# Reading a Strand-Rich Protein Surface: A Minibinder on a Chloroflexota Dehydratase

The binder covers a face of the target built mostly from β-strands, with loops at its edge. Aliphatic and aromatic side chains make up much of this surface, arginines bring positive charge to it, and exposed backbone offers hydrogen-bonding groups. A binder must therefore satisfy three kinds of chemistry at once.

The target is a dehydratase from Chloroflexota; the sequence shown may be one domain of it. The binder is a minibinder of 63 residues. The structures and the effects on binding are all computed, by a model that predicts complexes and judges their interfaces; none is measured. Whether any of these designs really binds is unknown.

Target sequence: MSESNTIPKSLQEAIGTESKKLSNDIEKGAIRRFAEAIEDNNPLYVDENYAKSIGYRNVIAPPTFLRSVQTDPLPDHIKSPYSAVVDGGSVWEYFSPVCAGDIITTITTFENVFDRDGRLGNMIFLIKTTRYTNQLSELVATQTTTSITYEPKKEN

Starting binder sequence: MKVFIQDVNTLEQIELNLTKEELKQLLDSVEVEEMDVEYGILMVVFLYNGKRYLLVAHVNDEQ

Co-folded model of the target and the binder:
């Protein structure tokens, strides 16, 4: 049986593998600069007294601020056998606000792998999810990313 | 929406931000060889000026 029609066993067995954890201190000044760059004057991003008066720990970050937080990659052995890679995009979900002074820990998990046959031959899809948690062990966001891989044909 | 287009021979790719109407116009202007949706991801294989491309766009339920 040709292996081109199946996902490598080692890749299937790697489902659930995690990156290293990476912790990021969330700084008030970084939030302010980000809010200024996106031209959002919401006082929750810049006025600590206001944010605290309505119950937040400090100024909050706009949701997209988390896209600037560092993450660690999955281990190198988690990769498709195919040489072409195209970005399948990401889906973000936000659950809790991020506040200045928070410590955000990121972990990326190799969530799933599947394949499909098509015009370019077999394609392998690699699904990973990055989970963002704060110092209170609350999940604040997830980012699920899909990579689409295939083997380019050399000729005709 | 964010759209990725890869030349399947050179593997060079570009990222575009298109409206749904612009994407429709692009796909109407090329020779589509295959179109499929998997995991909310639109995949289109098409020919343009004798070259083959793979278009990928995330089909998001939110606008």
């Amino acid at each position: 049986m040709s292996e081109s029609n199946t996902i490598p066993k080692s890749l299937q067995e790697a489902i659930g593998t995690e990156s290293k954890k990476l912790s990021n201190d969330i700084e008030k000044g970084a939030i302010r600069r980000f809010a200024e760059a996106i031209e959002d004057n919401n006082p929750l991003y810049v006025d600590e007294n206001y944010a605290k008066s309505i119950g937040y720990r400090n100024v909050i970050a706009p949701p997209t601020f988390l896209r600037s937080v560092q993450t660690d990659p999955l281990p190198d052995h988690i990769k498709s056998p195919y040489s072409a890679v195209v970005d399948g995009g990401s889906v973000w979900e936000y659950f809790s606000p991020v506040c200045a002074g928070d410590i955000i820990t990121t972990i990326t998990t190799f969530e799933n792998v599947f394949d499909r046959d098509g015009r370019l031959g077999n394609m392998i899809f690699l699904i990973k999810t990055t989970r963002y948690t704060n110092q209170l062990s609350e999940l604040v966001a997830t980012q699920t990313t899909t990579s689409i891989t295939y083997e380019p044909k050399k000729e005709n | 929406m964010k759209v990725f287009i890869q030349d399947v021979n050179t593997l060079e790719q570009i990222e575009l931000n298109l409206t749904k109407e612009e994407l429709k116009q692009l796909l109407d202007s090329v020779e589509v060889e295959e179109m499929d949706v998997e995991y909310g991801i639109l995949m289109v294989v098409f020919l343009y000026n004798g070259k083959r491309y793979l278009l990928v766009a995330h089909v998001n339920d939110e606008q």

In the starting model, binder Leu54 packs among target Val86, Leu120, Met123 and Tyr150, while binder Leu11 rests on target Ala84 and Pro152. Binder Gln6 hydrogen-bonds to the backbone of target Val85 and to target Tyr150. On binder strand 3, acidic residues face target arginines: Glu33 pairs with Arg119, and Asp36 and Glu38 pair with Arg116. Each trial below alters the running best, which changes only when a variant is predicted to improve on it.

## M43D

The substitution is M43D, on binder strand 4. The variant looks like neither a better nor a worse binder than the running best, as predicted, so the starting design is kept.

Met43 packs on target Phe125 and Ile148. Asp43 gives up both contacts and forms a salt bridge with target Arg116, while binder Glu38 loses its packing on that same arginine. A plausible reading is that the new charge pairing offsets the lost hydrophobic contact.

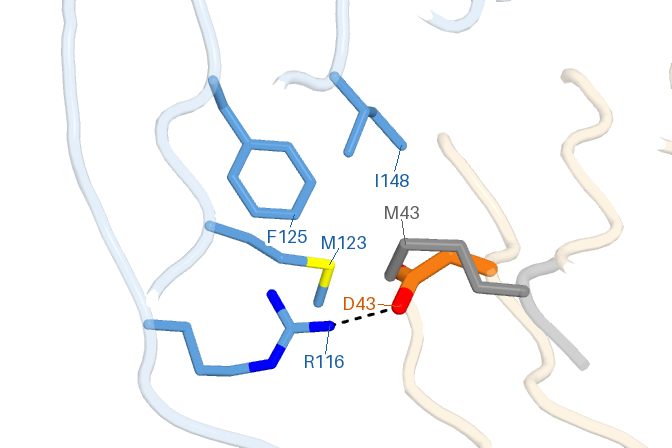
M43D in close-up, with the old side chain gray, the new one orange, and target Arg116, Met123, Phe125 and Ile148 blue. Only one of the repeated predictions is pictured each time, with dashes for its possible hydrogen bonds; the discussion ignores those that don't recur across predictions.

## V45I and R52H

The substitutions are V45I on binder strand 4 and R52H on strand 5. On this binder, the pair is predicted to bind the target more loosely, and the running best stays.

Ile45 keeps Val45's packing on target Arg119 and Leu120. Arg52 sits near target Arg119, a like charge, yet His52 makes no lasting contact in its place. Binder Glu38 and Ile41 also lose packing, on target Arg116 and Gly88. These small shifts do not clearly explain the decline, and the two substitutions are not separated.

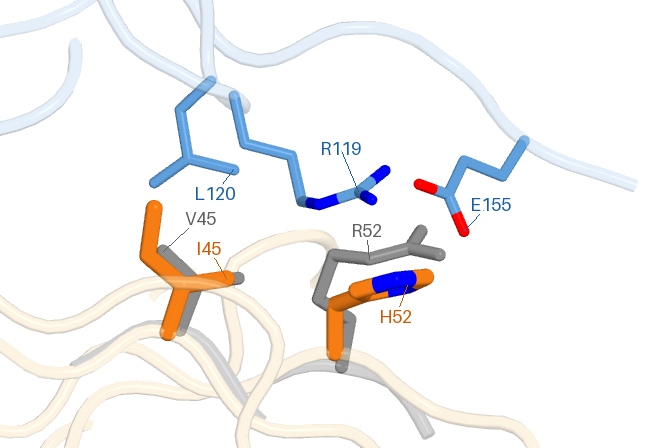
V45I and R52H beside target Arg119, Leu120 and Glu155.

## E12K, E38Y and Y39Q

The substitutions are E12K on binder strand 2, E38Y on strand 3 and Y39Q in the loop that follows. Predicted change in binding for the trio: an increase. This variant becomes the running best.

Glu38 packs on target Arg116 and forms a salt bridge with it. Tyr38 gives up the salt bridge but packs on Phe114, Arg116 and Phe125 of the target. Gln39 keeps Tyr39's contact with Phe114, and residue 12 touches nothing steadily before or after. The broader aromatic contact at position 38 may account for the gain, though the trio is tested only together.

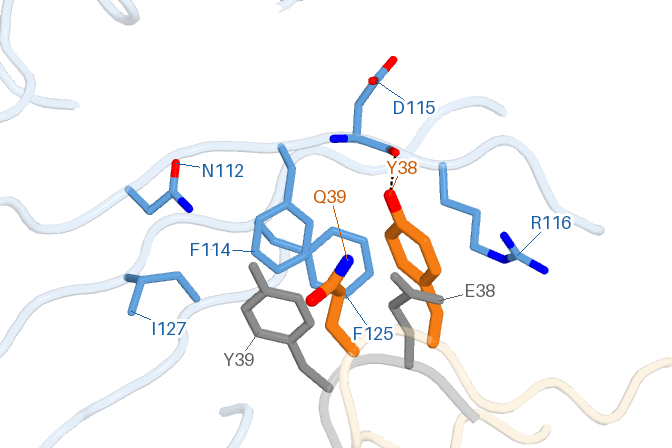
E38Y and Y39Q near target Asn112, Phe114, Asp115, Arg116, Phe125 and Ile127.

## Q13D, E33V and V56E

The substitutions are Q13D on binder strand 2, E33V on strand 3 and V56E on strand 5. The variant looks like a far worse binder than the running best in the predictions, and is not carried forward.

Before the change, Gln13 hydrogen-bonds to the backbone of target Asp87, Glu33 forms a salt bridge with target Arg119, and Val56 packs on target Val86, Gly88 and Ile148. The model cannot place the variant reliably, so its new contacts are unreadable. Putting a charge at position 56, among nonpolar neighbours, may contribute, but the three effects cannot be divided.

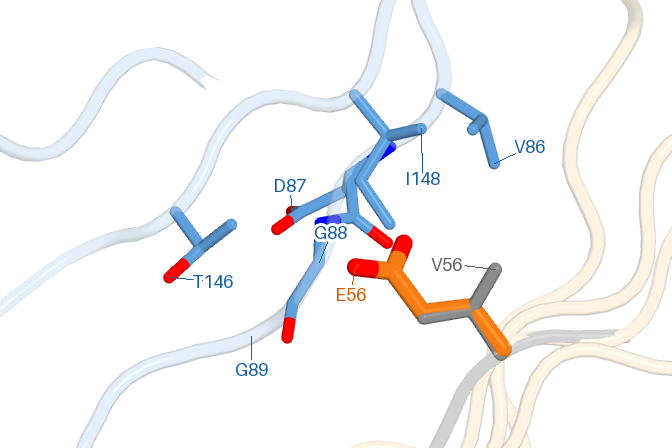
V56E laid onto the earlier design's pose, with target Val86, Asp87, Gly88, Gly89, Thr146 and Ile148.

## V37R, Y38F and Q39Y

The substitutions are V37R and Y38F on binder strand 3, and Q39Y in the adjoining loop. On this binder, the trio is predicted to bind the target just like the running best, which remains in place.

Phe38 preserves Tyr38's packing on target Phe114, Arg116 and Phe125. Tyr39 still packs on Phe114, as Gln39 does, and residue 37 has no steady target contact in either form. The result suggests that the aromatic ring at position 38 matters more than its hydroxyl group.

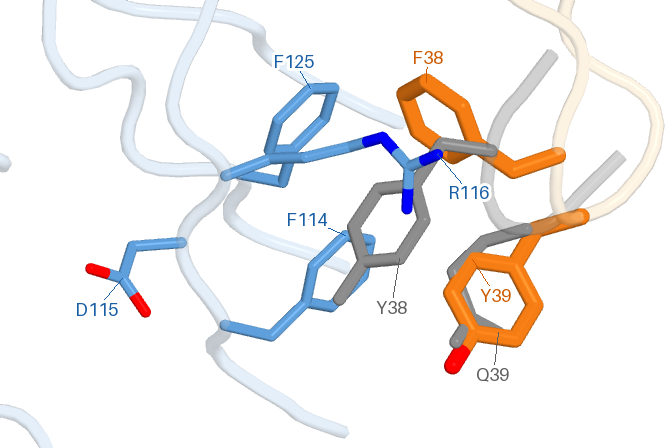
Y38F and Q39Y against target Phe114, Asp115, Arg116 and Phe125.

## Q6Y and Y38E

The substitutions are Q6Y on binder strand 1 and Y38E on strand 3. Predicted change in binding for the pair: a decrease. The running best is retained.

Gln6 hydrogen-bonds to the backbone of target Val85 and to Tyr150. Tyr6 loses both bonds, gains one to the backbone of Asp87, and still packs on Val86. Glu38 retains only the contact with target Phe114, and binder Phe4 loses its packing on Asp87 and Gly89. Losing the aromatic ring at 38 may contribute, but Q6Y changes the interface too.

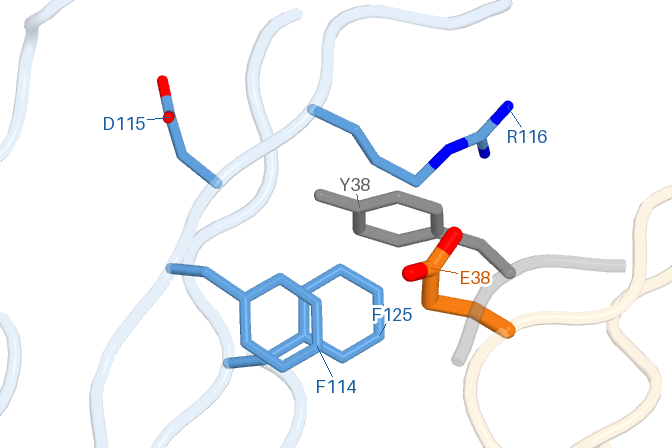
Y38E near target Phe114, Asp115, Arg116 and Phe125.

## Q13Y, E34D and Y38E

The substitutions are Q13Y on binder strand 2, with E34D and Y38E on strand 3. The variant looks like a worse binder than the running best, by prediction, and is set aside.

Tyr13 loses Gln13's hydrogen bond to the backbone of target Asp87. Asp34 keeps Glu34's bond to the backbone of target Arg119 but no longer packs on Gly118. Glu38 forms a salt bridge with target Arg116 while losing Phe114 and Phe125. That salt bridge evidently does not make up for the trio's combined losses.

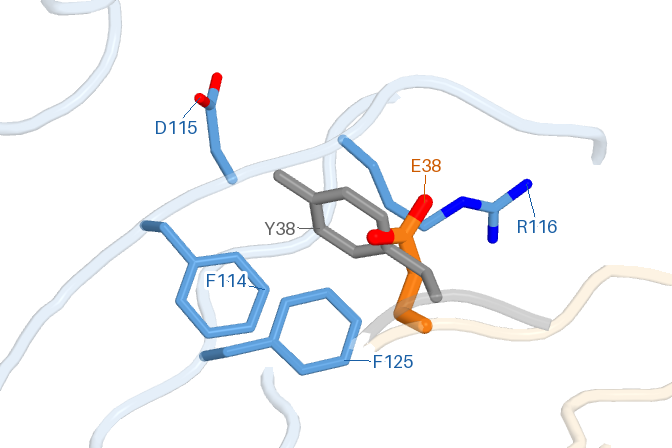
Y38E, in this second combination, with target Phe114, Asp115, Arg116 and Phe125.

## E33K, E34Q and Q63K

The substitutions are E33K and E34Q on binder strand 3, and Q63K at the chain's end. On this binder, the trio is predicted to bind the target much more loosely, and the running best is unchanged.

Glu33 forms a salt bridge with target Arg119; Lys33 instead brings a like charge against it. Gln34 reproduces Glu34's packing and backbone hydrogen bond, and residue 63 loses only faint contact with Arg67 and Val91. Charge repulsion at position 33 is a likely contributor, though no trial isolates it.

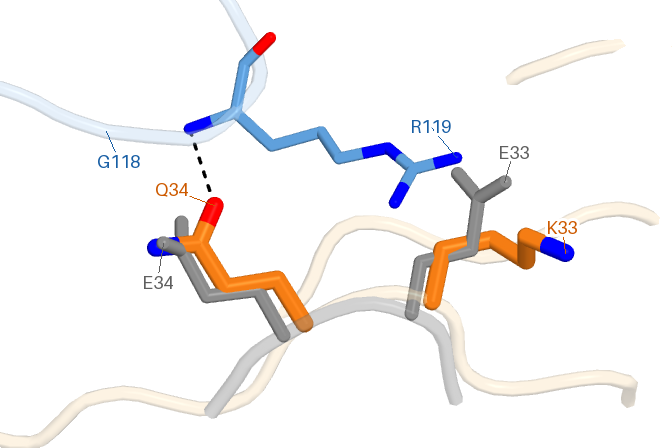
E33K and E34Q facing target Gly118 and Arg119.

## E34Q and Y38R

The substitutions are E34Q and Y38R, both on binder strand 3. Predicted change in binding for the pair: a large decrease. The running best is kept.

Gln34 again preserves the contacts of Glu34 with target Gly118 and Arg119. Arg38 still packs on target Arg116 but places a like charge there, and the contacts with Phe114 and Phe125 vanish. Losing both aromatic packing and favourable charge may explain much of the drop, although E34Q also removes a negative charge.

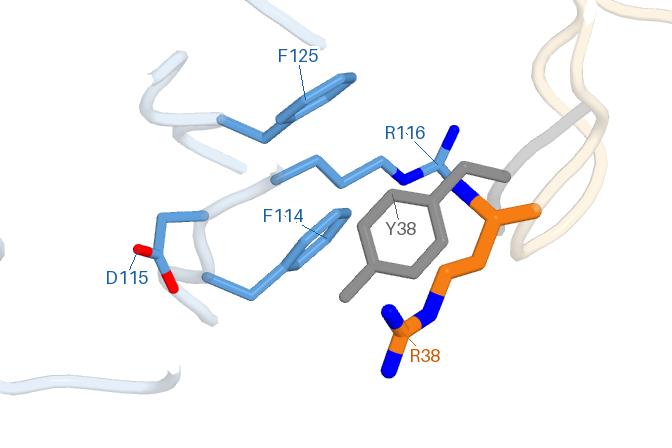
Y38R beside target Phe114, Asp115, Arg116 and Phe125.

## F4Y and L54W

The substitutions are F4Y on binder strand 1 and L54W on strand 5. The variant looks like a far worse binder than the running best, according to the model, and goes no further.

Phe4 packs on target Asp87, Gly88 and Gly89; Leu54 packs on Val86, Leu120, Met123 and Tyr150. No trustworthy placement emerges for the variant, so neither new side chain can be assigned contacts. Tryptophan may be too bulky for the space leucine fills, but F4Y is changed at the same time.

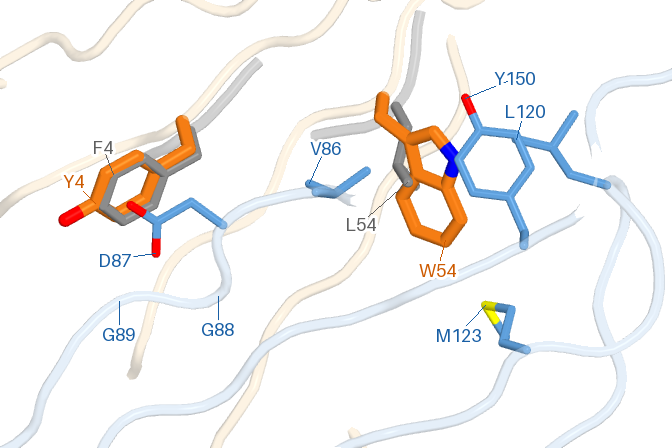
F4Y and L54W with target Val86, Asp87, Gly88, Gly89, Leu120, Met123 and Tyr150.

## K20R

The substitution is K20R, on the binder's helix. On this binder, it is predicted to bind the target just like the running best, which is therefore left as it is.

Neither Lys20 nor Arg20 has a steady contact with the target. The exchange also preserves the positive charge, so a neutral result is unsurprising.

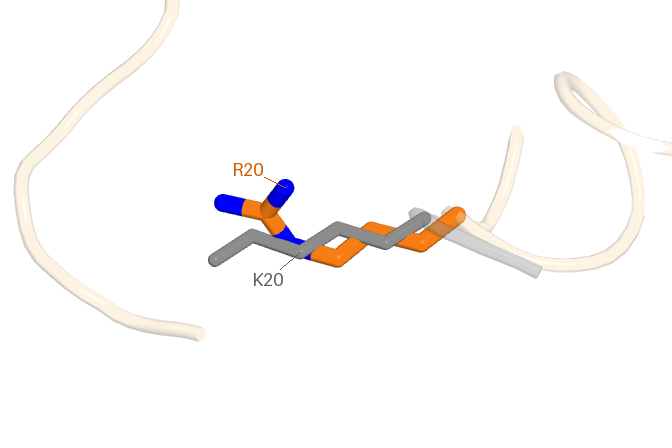
K20R on the binder's helix, with no target residue close enough to be drawn.

## Q6L

The substitution is Q6L, on binder strand 1. Predicted change in binding for Q6L: a decrease. The running best stands.

Gln6 hydrogen-bonds to the backbone of target Val85 and to Tyr150, and packs on Val86. Leu6 packs on Val86 and Tyr150 but cannot form side-chain hydrogen bonds. Because this is the only substitution, the decline suggests that hydrophobic contact alone does not replace glutamine's polar role.

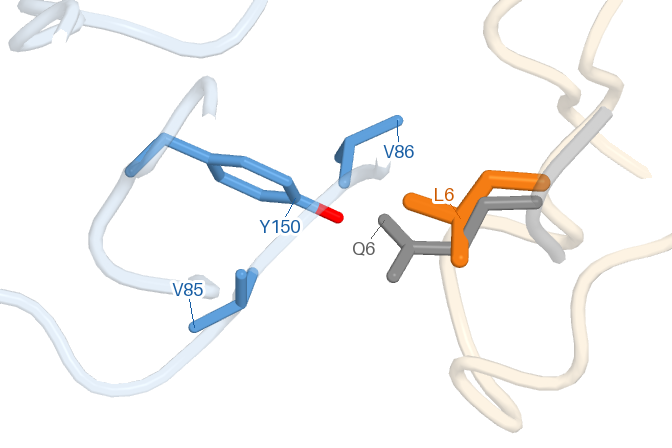
Q6L against target Val85, Val86 and Tyr150.

## L11G

The substitution is L11G, on binder strand 2. The variant looks like a worse binder than the running best in the model's estimate, and is not adopted.

Leu11 packs on target Ala84 and Pro152. Gly11, with no side chain beyond hydrogen, holds neither contact. Tested alone, the change points to a useful hydrophobic role for leucine at this edge of the interface.

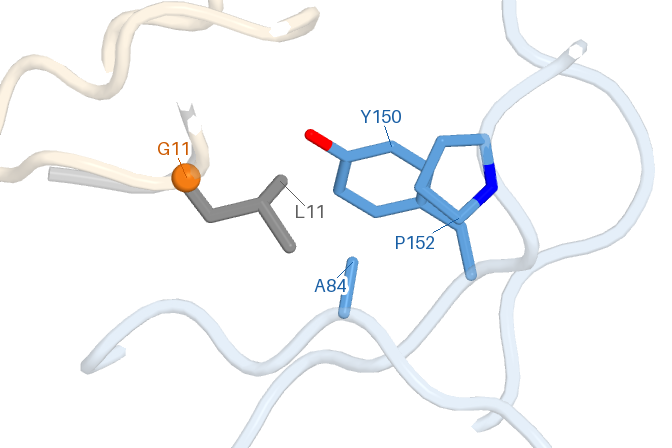
L11G near target Ala84, Tyr150 and Pro152.

## M43T and V56A

The substitutions are M43T on binder strand 4 and V56A on strand 5. On this binder, the pair is predicted to bind the target more tightly, and it becomes the running best.

Thr43 keeps the packing on target Phe125 but loses Ile148. Ala56 only grazes Asp87, Gly88 and Ile148. Elsewhere, binder Gln13 gains a hydrogen bond to the backbone of target Val85 and packing on Val86. Smaller side chains may let the interface settle better, but the contacts do not settle the matter or divide the credit.

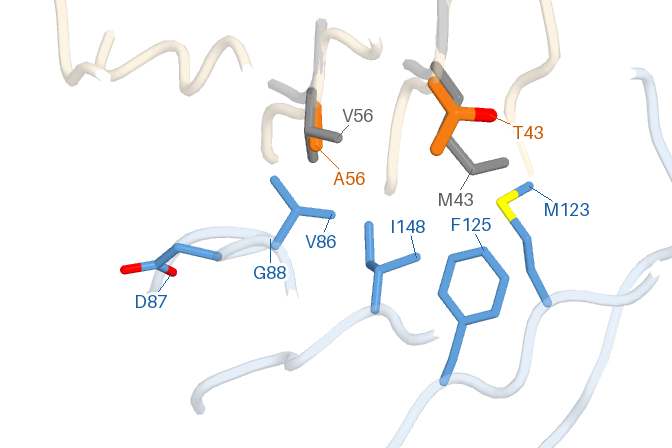
M43T and V56A with target Val86, Asp87, Gly88, Met123, Phe125 and Ile148.

## L11K, D36L and R52H

The substitutions are L11K on binder strand 2, D36L on strand 3 and R52H on strand 5. Predicted change in binding for the trio: a large decrease. The running best is unaltered.

Lys11 keeps Leu11's contact with target Pro152 but loses Ala84. Leu36 packs on target Arg116 without the salt bridge that Asp36 provides, and His52 makes only slight contact with Arg119. Loss of the charge pairing at position 36 may weigh heavily, but the trio does not isolate it.

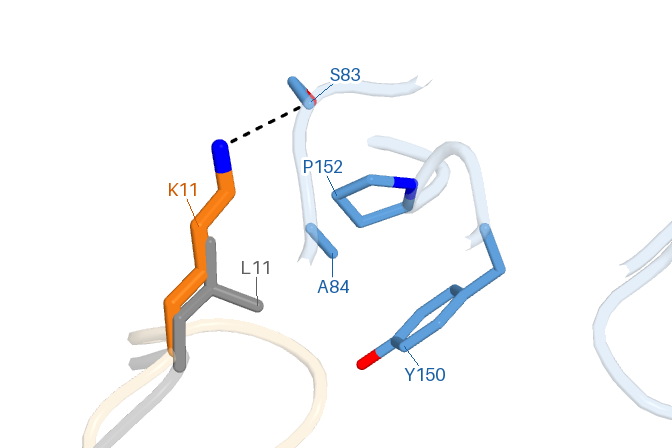
L11K beside target Ser83, Ala84, Tyr150 and Pro152.

## H58N

The substitution is H58N, on binder strand 5. The variant looks like a better binder than the running best, as predicted, and takes its place.

His58 packs on target Gly89, Ser90 and Val91 and hydrogen-bonds to Thr146. Asn58 keeps only the packing on Val91, while a hydrogen bond forms between its backbone and that of Gly88. The smaller side chain may favour this backbone pairing, though the contacts lost make the explanation tentative.

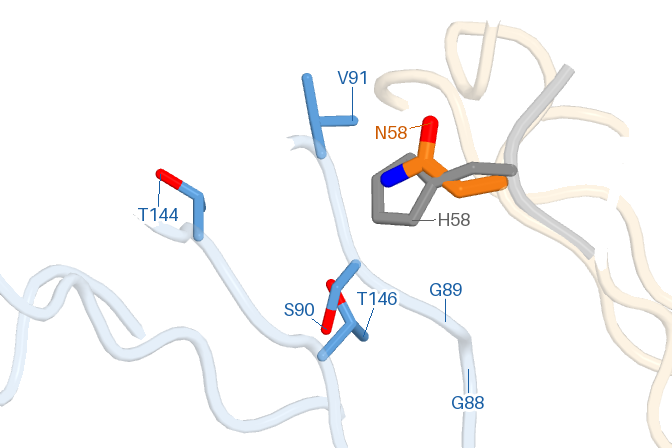
H58N near target Gly88, Gly89, Ser90, Val91, Thr144 and Thr146.

## F4M, Q39D and L54E

The substitutions are F4M on binder strand 1, Q39D in the loop after strand 3 and L54E on strand 5. On this binder, the trio is predicted to bind the target much more loosely, and the running best remains.

Phe4 packs on target Asp87 and Gly89, Gln39 on Phe114, and Leu54 on Val86, Leu120 and Tyr150. The variant has no dependable modelled position, so its contacts cannot be compared. A charged glutamate replacing leucine among largely nonpolar neighbours is a plausible cause, but not an isolated one.

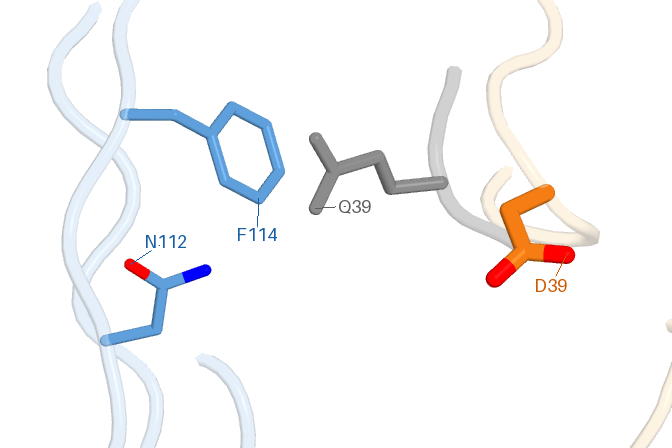
Q39D laid onto the earlier design's pose, with target Asn112 and Phe114.

## The final design

The overall best is the design reached with H58N. It carries E12K, E38Y, Y39Q, M43T, V56A and H58N, and is predicted to bind far better than the starting design.

Final binder sequence: MKVFIQDVNTLKQIELNLTKEELKQLLDSVEVEEMDVYQGILTVVFLYNGKRYLLAANVNDEQ

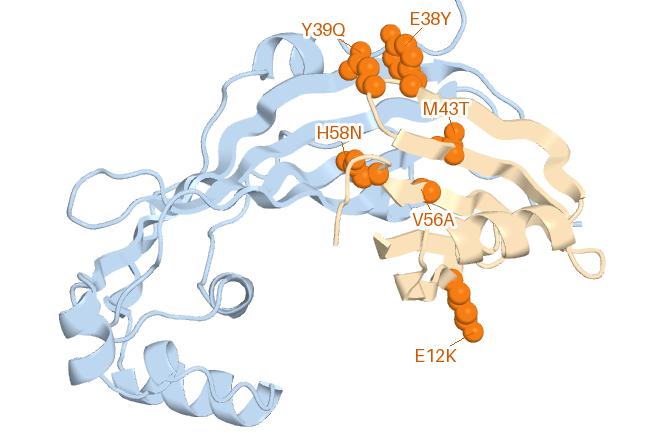
The whole final complex, with the target pale blue, the binder pale orange, and the side chains that differ from the start shown as orange spheres.

## What this target wants from a binder

The predictions favor an aromatic residue at binder position 38, facing target Phe114 and Arg116. Tyrosine and phenylalanine appear in the stronger designs, while glutamate and arginine appear only in weaker combinations once tyrosine is in place. Position 38 is never tested alone, so this remains a well-supported inference.

Two lessons are cleaner. Glutamine at position 6 is favored for its hydrogen bonds to target Val85 and Tyr150, since leucine alone lowers the prediction. Leucine at position 11 is favored over glycine for its packing on target Ala84 and Pro152.

Phe4 and Leu54 look worth preserving as hydrophobic anchors, although their replacements are tested only in combinations. Near target Arg116 and Arg119, the predictions favor keeping acidic Asp36, Glu33 and Glu34; added positive charge is best avoided there. Again, companion changes blur the size of each effect.

Positions 43 and 56 tolerate smaller side chains, with threonine and alanine favored as a pair; glutamate at 56 is a risk. At position 58, asparagine is favored over histidine. Position 20, away from the target, offers little to gain from exchanging lysine for arginine. Overall, the predictions favor a hydrophobic core, matched polar groups and acidic partners for the arginines, rather than more bulk or charge everywhere.